Engineer: My starting design is a nanobody against a BrnT family toxin from Pseudomonadota.

Target sequence: MLIEFDPAKDAINRDKHKLSLMLASDFEWDTAQIEEDRSEYYDEQRFKATGYIGQRLYVLIFCMRGDTPRAISLRRAEKYEERRYAKA

Starting binder: QVQLVESGGGMVQPGGSLRLSCAASGFPFVLYYMSWVRRAPGKGPEWVSDISSFGGDTWYADSVKGRFTISRDNAKNTLYLQMNSLKPEDTALYYCARNKILSRGDIDHWGQGTQVTVSS

Predicted complex (target, then binder):
């Protein structure tokens, strides 16, 4: 799936989480659990997707630019998120 | 939980107009391609129209092109179908349907439908 990102956000994500936002291109959307992200005030609507990349569960924050998702941050899921995902 | 609730059906004379609505809840509506599908009495489902997540692209069955307009209001989580120049063959139960996320043509949820009846 085509996904875009801001190079500045990619640099921040690499520094903070040791992951490139490029990895989001392999995100498995069909099995993802998605909710609106209201953790902070934003100028545009953001979404939180919990889903797999390969054999590991990740949390992807993204927004939409037209019909194209734009990755904002990507990190591995924590244990409580793994448990929540399994119960859903 | 995913909910799709259709409304706006009714009885109308040939040549008339109706606007169907579908209220969506329980999922991030803006991320999903949405469809209208209809089922005439004694017949299988017939695809009517699709719309992309932000409404930038729309698609129509040949039988409804130029007469029906699909639209969406993502702020209100509502899908619409404006039906003009209605014909008796448009009589059917009309369903709002959700496609799988970021996908077209793969319906994974349906509403209960709203009846449209076109007769003299």
């Amino acid at each position: 799936m085509l996904i875009e990102f801001d190079p500045a956000k990619d640099a921040i994500n690499r520094d903070k989480h040791k992951l490139s936002l490029m990895l989001a291109s392999d995100f498995e959307w069909d099995t993802a659990q998605i909710e609106e992200d209201r953790s902070e005030y934003y100028d545009e609507q953001r979404f939180k997707a919990t889903g797999y990349i390969g054999q590991r569960l990740y949390v992807l924050i993204f927004c939409m630019r037209g019909d194209t998702p734009r990755a904002i941050s990507l990190r591995r899921a924590e244990k409580y998120e793994e448990r929540r995902y399994a119960k859903a | 939980q995913v909910q799709l609730v259709e409304s706006g059906g009714g009885m109308v004379q040939p040549g008339g107009s109706l606007r169907l609505s579908c209220a969506a809840s329980g999922f991030p509506f803006v991320l999903y391609y949405m469809s209208w599908v209809r089922r005439a009495p004694g017949k299988g489902p017939e695809w009517v129209s699709d719309i992309s997540s932000f409404g930038g692209d729309t698609w129509y069955a040949d039988s409804v092109k130029g007469r029906f307009t699909i639209s969406r209001d993502n702020a209100k989580n509502t899908l619409y179908l404006q039906m003009n120049s209605l014909k008796p063959e448009d009589t059917a139960l009309y369903y709002c349907a959700r496609n799988k996320i970021l996908s077209r043509g793969d319906i994974d949820h349906w509403g209960q439908g709203t009846q449209v009846t076109v007769s003299s």

How does it sit on the target?

Analyst: The structures and binding effects are all model predictions, so experiments could show something different. Numbering runs sequentially along each chain, with no antibody scheme.

The binder covers a largely hydrophobic patch. In CDR1, P28 rests on target I34 and F47, V30 on target F47, and L31 among target I34, F47, F62 and M64, all strand residues. In CDR3, I101 meets target W29 and I34, while L102 lies against target M1, W29, M64 and P69. CDR2 hydrogen-bonds to the target's loop residue D67 through S52, with backbone hydrogen bonds at S53 and F54. Binder F54 also covers target M64 and G66, and binder D57 sits near the like-charged D67.

Engineer: Any binding penalty from L102W in CDR3?

Analyst: Yes, a predicted penalty. Leucine fits against target M1, W29, M64 and P69, whereas the tryptophan variant has no reliable placement. Its double ring may be too bulky for that space.

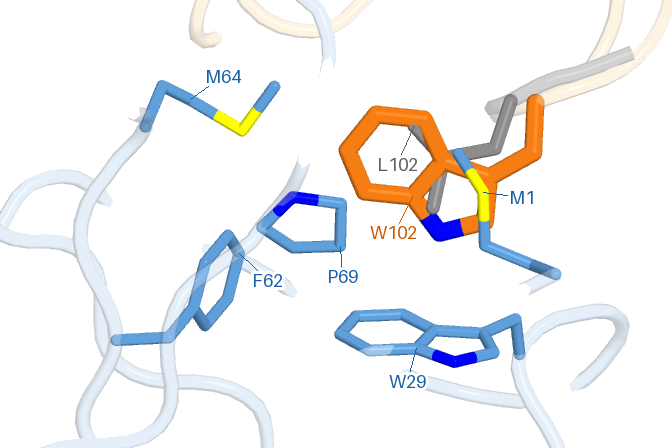
L102W with target M1, W29, F62, M64 and P69, showing the old side chain in gray, the new one in orange and target residues in blue. Each close-up shows one of several predicted models, with close polar atoms joined by dashes; the discussion ignores those that don't recur across predictions.

Engineer: Tighter or looser binding after I101L, next door?

Analyst: Much looser, as modelled. Isoleucine contacts target W29 and I34, and with leucine the binding mode becomes uncertain. The two are the same size, so the position of the branch probably matters.

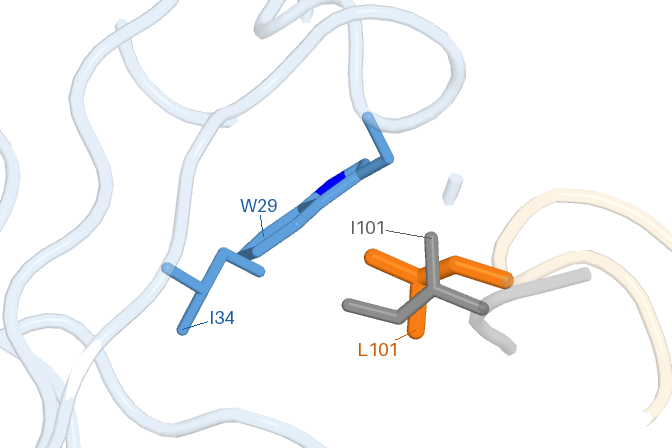
I101L laid onto the parent's pose, with target W29 and I34.

Engineer: Does L102G strengthen or weaken the complex?

Analyst: It does neither in the prediction, and the parent sequence stays. Leucine's contacts disappear and the binder adopts another pose, with glycine just grazing target I34. Because the pose changes, this doesn't show that leucine is dispensable in the original arrangement.

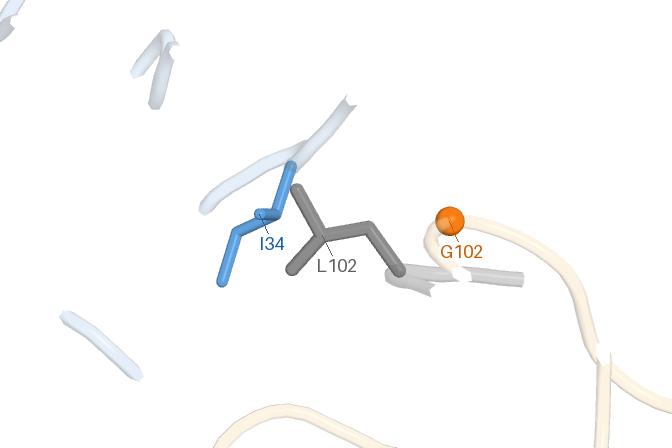
L102G near target I34, with the old binder laid onto the new pose.

Engineer: I'm deciding whether to order S53R/I101V. Does it bind better or worse than the parent sequence?

Analyst: Worse; predicted binding drops. In the parent, S53 makes a backbone hydrogen bond with target D67 and I101 touches target W29 and I34, but this variant can't be placed with confidence. Arginine adds bulk and charge while valine removes a carbon, and either could be responsible.

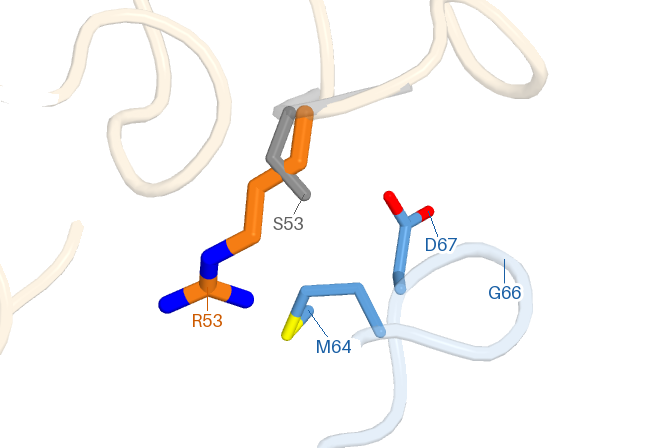
S53R laid onto the parent's pose, with target M64, G66 and D67.

Engineer: Quick sanity check on F54Y in CDR2: gain, loss, or wash?

Analyst: A predicted wash, so it isn't kept. Tyrosine retains the contacts with target M64 and G66 and the backbone hydrogen bond to D67. It adds packing against D67, while binder L31 loses target I34, and these changes may cancel.

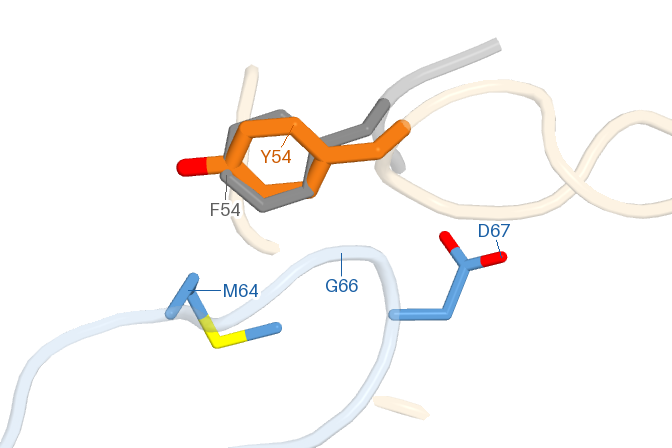
F54Y with target M64, G66 and D67.

Engineer: Does F54Q/L102G reduce the binder's affinity?

Analyst: Yes, predicted affinity falls sharply. The mutations remove the ring on target M64 and G66 and the leucine on the patch around target W29, and no dependable pose emerges. L102G alone changes binding little, which implicates either F54Q or the loss of both hydrophobic groups together.

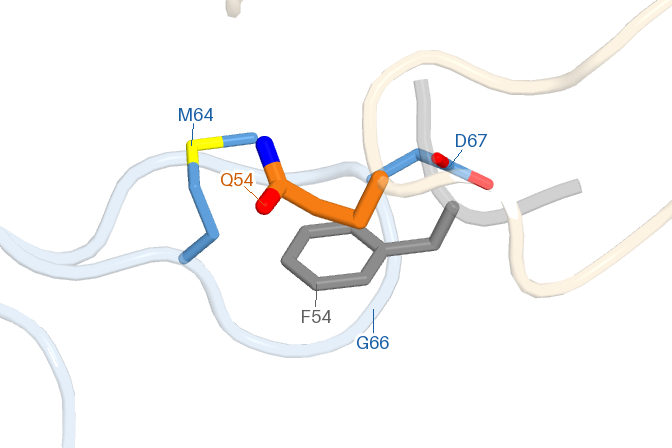
F54Q with target M64, G66 and D67.

Engineer: Any binding penalty from Y33R in CDR1?

Analyst: Yes, a large predicted penalty. Tyrosine only brushes target D67, yet with arginine the binder has no convincing placement, despite that nearby negative charge. The contacts don't explain a loss this large.

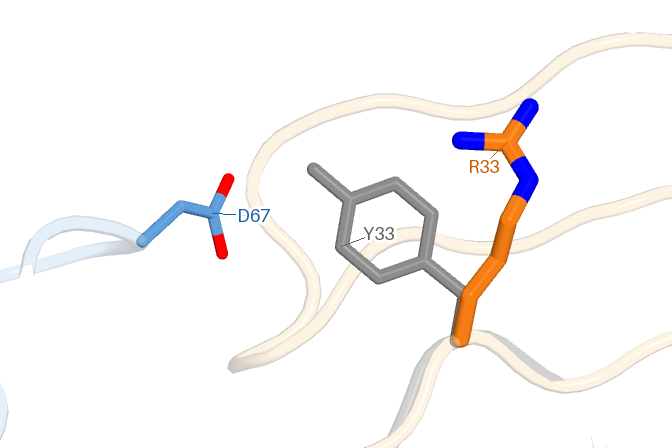
Y33R laid onto the parent's pose, with target D67.

Engineer: Tighter or looser after P28I, also in CDR1?

Analyst: Much tighter, by prediction. Isoleucine keeps proline's contacts with target I34 and F47 and also reaches E35. Its branched hydrocarbon probably covers the strands more fully, and removing proline may let the loop settle differently. This variant becomes the parent sequence.

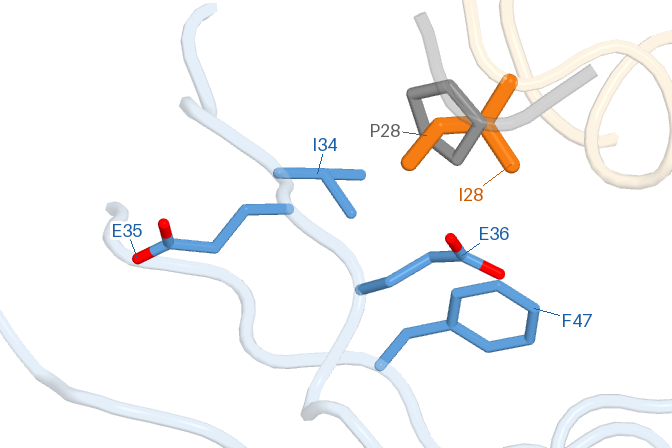
P28I with target I34, E35, E36 and F47.

Engineer: Does I28R strengthen or weaken the complex?

Analyst: It greatly weakens the modelled complex. Isoleucine's packing on target I34, E35 and F47 gives way to glancing contact with E35, E36 and F47. Any attraction between arginine and those glutamates apparently fails to repay the lost hydrophobic fit.

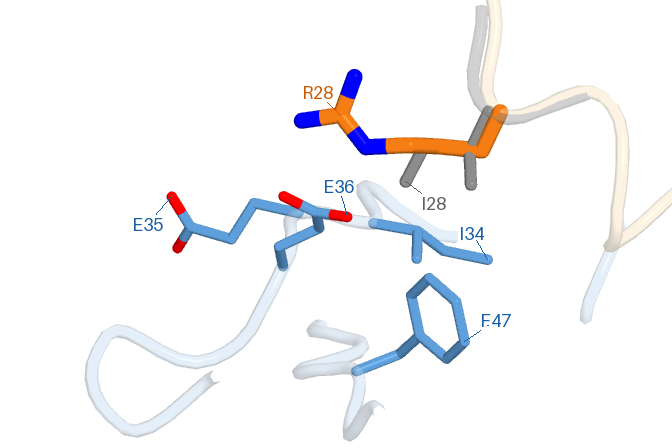
I28R with target I34, E35, E36 and F47.

Engineer: I'm considering ordering L102I. Better or worse than the parent sequence?

Analyst: Far worse; expected binding drops steeply. Leucine nestles against target M1, W29, M64 and P69, but the isoleucine variant finds no clear pose. Branching next to the backbone may suit this site or the loop poorly, even with hydrophobicity preserved.

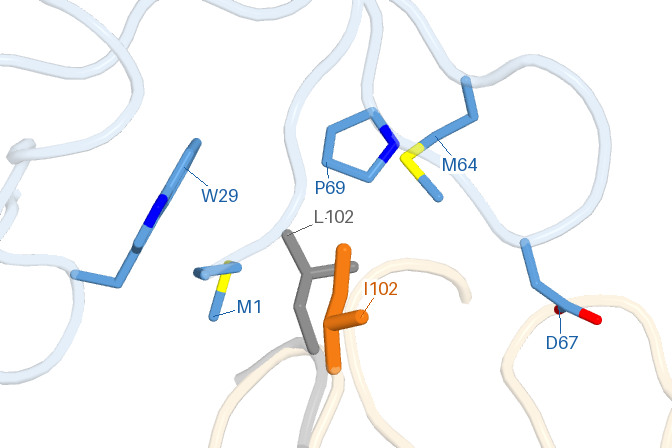
L102I laid onto the parent's pose, with target M1, W29, M64, D67 and P69.

Engineer: Quick check on K100N in CDR3: gain, loss, or wash?

Analyst: A large predicted loss. Lysine only skims target D30, while asparagine makes no consistent contact and the binder shifts pose. Lysine might supply charge attraction or support the loop's shape, but its contacts alone don't account for the result.

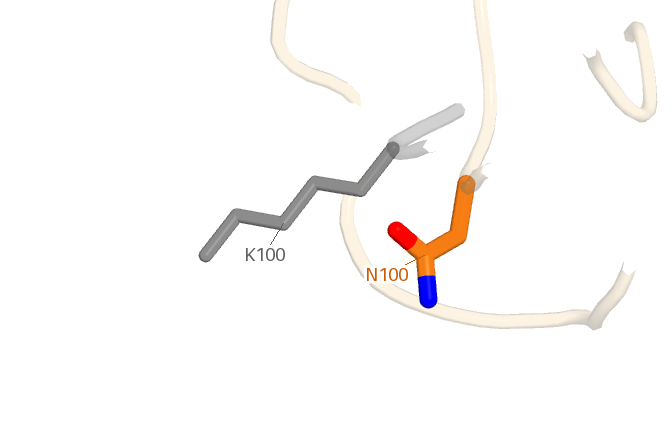
K100N, with the old binder laid onto the new pose.

Engineer: Does Y33R/G55L reduce affinity for the target?

Analyst: Yes, computed affinity decreases greatly. Both original residues lightly touch target D67, and the variant's placement is unreliable. Y33R is already damaging by itself in the earlier parent, so the effect of G55L in CDR2 remains unknown.

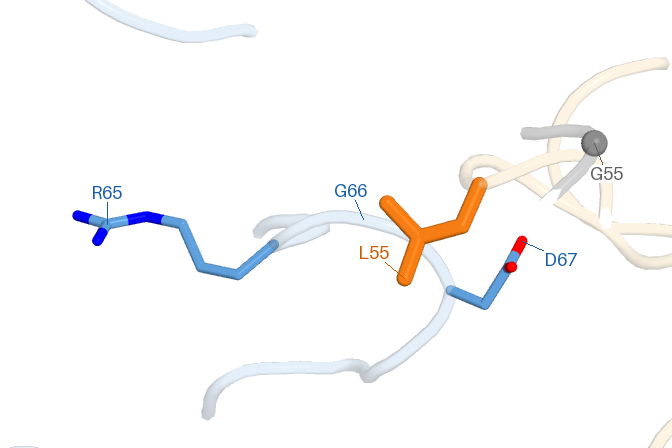
G55L laid onto the parent's pose, with target R65, G66 and D67.

Engineer: Any binding penalty from L31I in CDR1?

Analyst: Yes, a penalty is predicted. Isoleucine still meets target I34, F47 and M64 but loses F62. Leucine branches farther from the backbone, which probably helps it reach that ring.

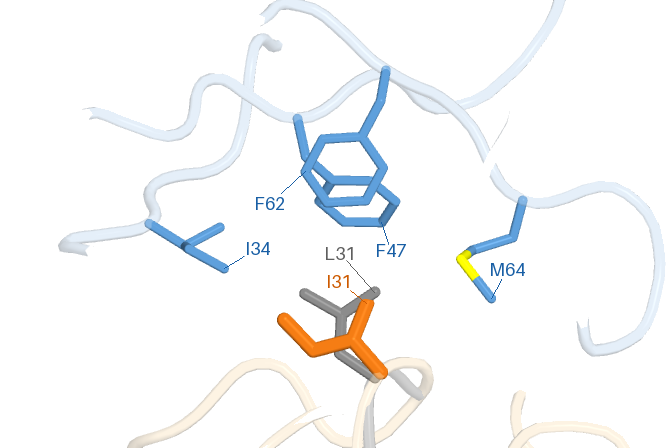
L31I with target I34, F47, F62 and M64.

Engineer: Tighter or looser after L31D?

Analyst: Far looser in the prediction, with no trustworthy pose. In leucine's place, aspartate would put a charge among target I34, F47, F62 and M64. Shedding its water without gaining a polar partner is likely to be costly.

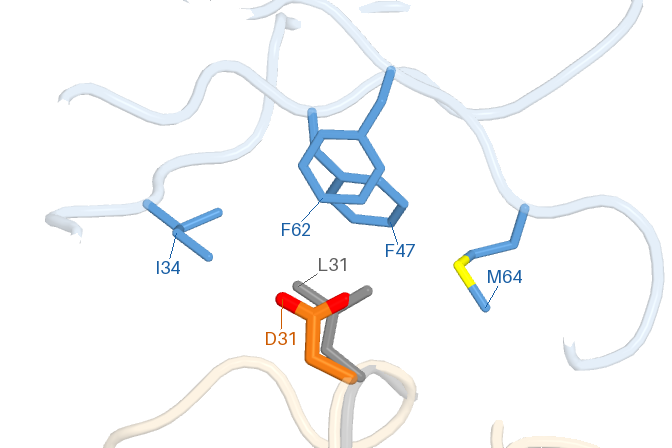
L31D laid onto the parent's pose, with target I34, F47, F62 and M64.

Engineer: Does F54L strengthen or weaken the complex?

Analyst: It weakens the predicted complex considerably. Leucine keeps target G66 and the backbone hydrogen bond to D67 but loses M64, and binder G56 loses its own backbone hydrogen bond to D67. Since tyrosine is tolerated, a flat aromatic ring seems to suit this target loop.

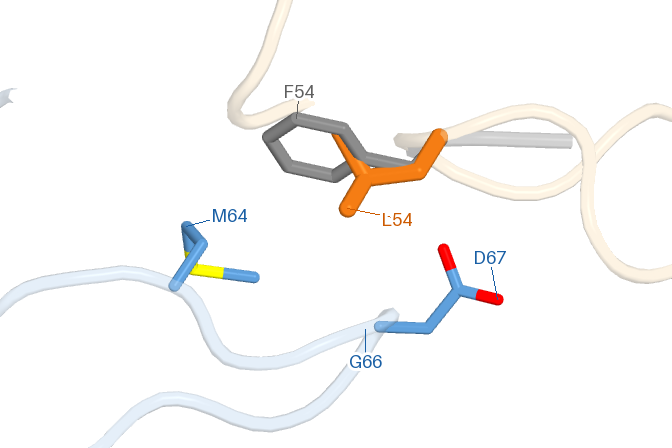
F54L with target M64, G66 and D67.

Engineer: If I order L102D, should I expect better or worse binding than the parent sequence?

Analyst: Expect much worse. The packing against target M1, W29, M64 and P69 is gone, the pose changes, and aspartate holds no lasting contact. A carboxylate is presumably a poor match for that nonpolar surface.

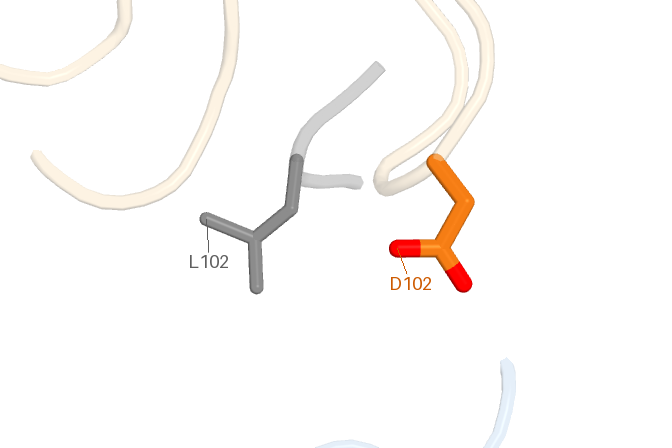
L102D, with the old binder laid onto the new pose.

Engineer: Sanity check on I101P: gain, loss, or wash?

Analyst: A heavy loss, as computed. Proline retains target I34 but gives up W29. Binder K100 now presses on target D30, while binder V30 comes off target F47. Proline's constrained backbone may reshape CDR3 and disturb the wider fit.

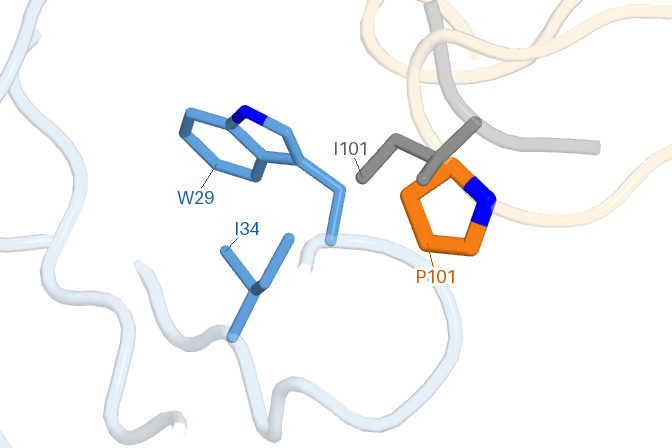
I101P with target W29 and I34.

Engineer: Does I28L/I101M reduce affinity?

Analyst: Yes, predicted affinity drops a long way. Yet leucine still touches target I34, E35 and F47, and methionine still touches target W29 and I34, so the contacts offer no explanation. Both mutations remove isoleucine's branch beside the backbone, which may matter, but neither can be singled out.

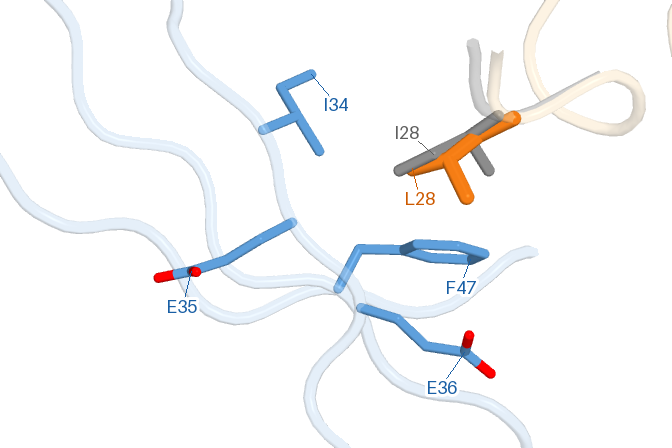
I28L with target I34, E35, E36 and F47.

Engineer: Any binding penalty from V30I/S53G, in CDR1 and CDR2?

Analyst: None; it's a predicted bonus, and this becomes the parent sequence. I30 rests on target F47 as valine does, and G53 keeps the backbone hydrogen bond to target D67. Isoleucine might fill more space and glycine might relax the loop, but their effects can't be separated. Binder F54 also loses target M64, and binder G56 its backbone hydrogen bond to D67. Those same losses accompany F54L, so they probably don't explain that variant's drop by themselves.

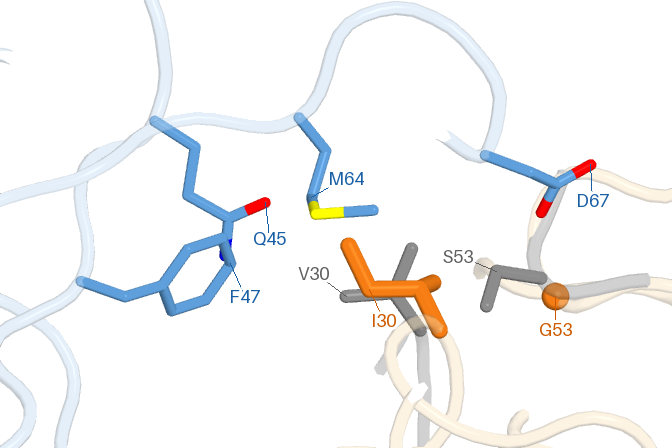
V30I/S53G with target Q45, F47, M64 and D67.

Engineer: Which design comes out best overall?

Analyst: The one carrying P28I/V30I/S53G. It is predicted to bind far better than the start, with a confidently modelled interface.

Final sequence: QVQLVESGGGMVQPGGSLRLSCAASGFIFILYYMSWVRRAPGKGPEWVSDISGFGGDTWYADSVKGRFTISRDNAKNTLYLQMNSLKPEDTALYYCARNKILSRGDIDHWGQGTQVTVSS

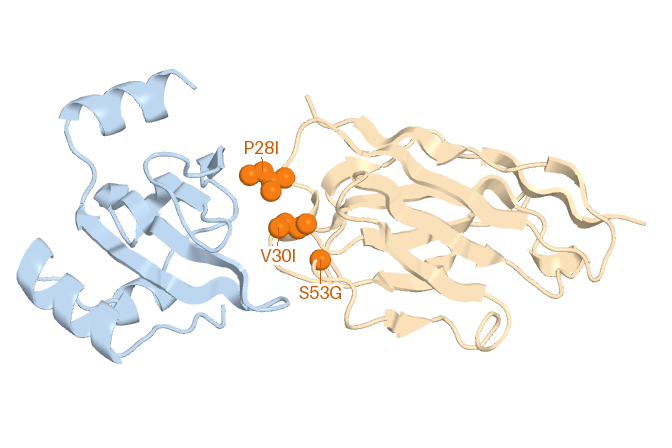
The whole final complex, with the target in pale blue, the binder in pale orange and the side chains changed by P28I/V30I/S53G as orange spheres.

Engineer: So what does this target want from a binder?

Analyst: The predictions favor closely fitted hydrophobic side chains, with shape mattering even between isomers. In CDR1, that means isoleucine at 28 against target I34, E35 and F47, and leucine at 31 reaching target F62. In CDR3, they favor isoleucine at 101 on target W29 and I34, and leucine at 102 against target M1, W29, M64 and P69. Glycine at 102 breaks even in the starting design, but in another pose.

In CDR2, they favor an aromatic residue at 54 and hydrogen bonds from positions 52 to 54 to target D67. Isoleucine at 30 and glycine at 53 are supported only as a pair. Binder Y33 and K100 are worth keeping despite their light contacts.

The predictions argue against charges at binder positions 28, 31 and 102, tryptophan at 102 and proline at 101. They also warn against treating leucine and isoleucine as interchangeable, since that swap alone lowers predicted binding at 31, 101 and 102.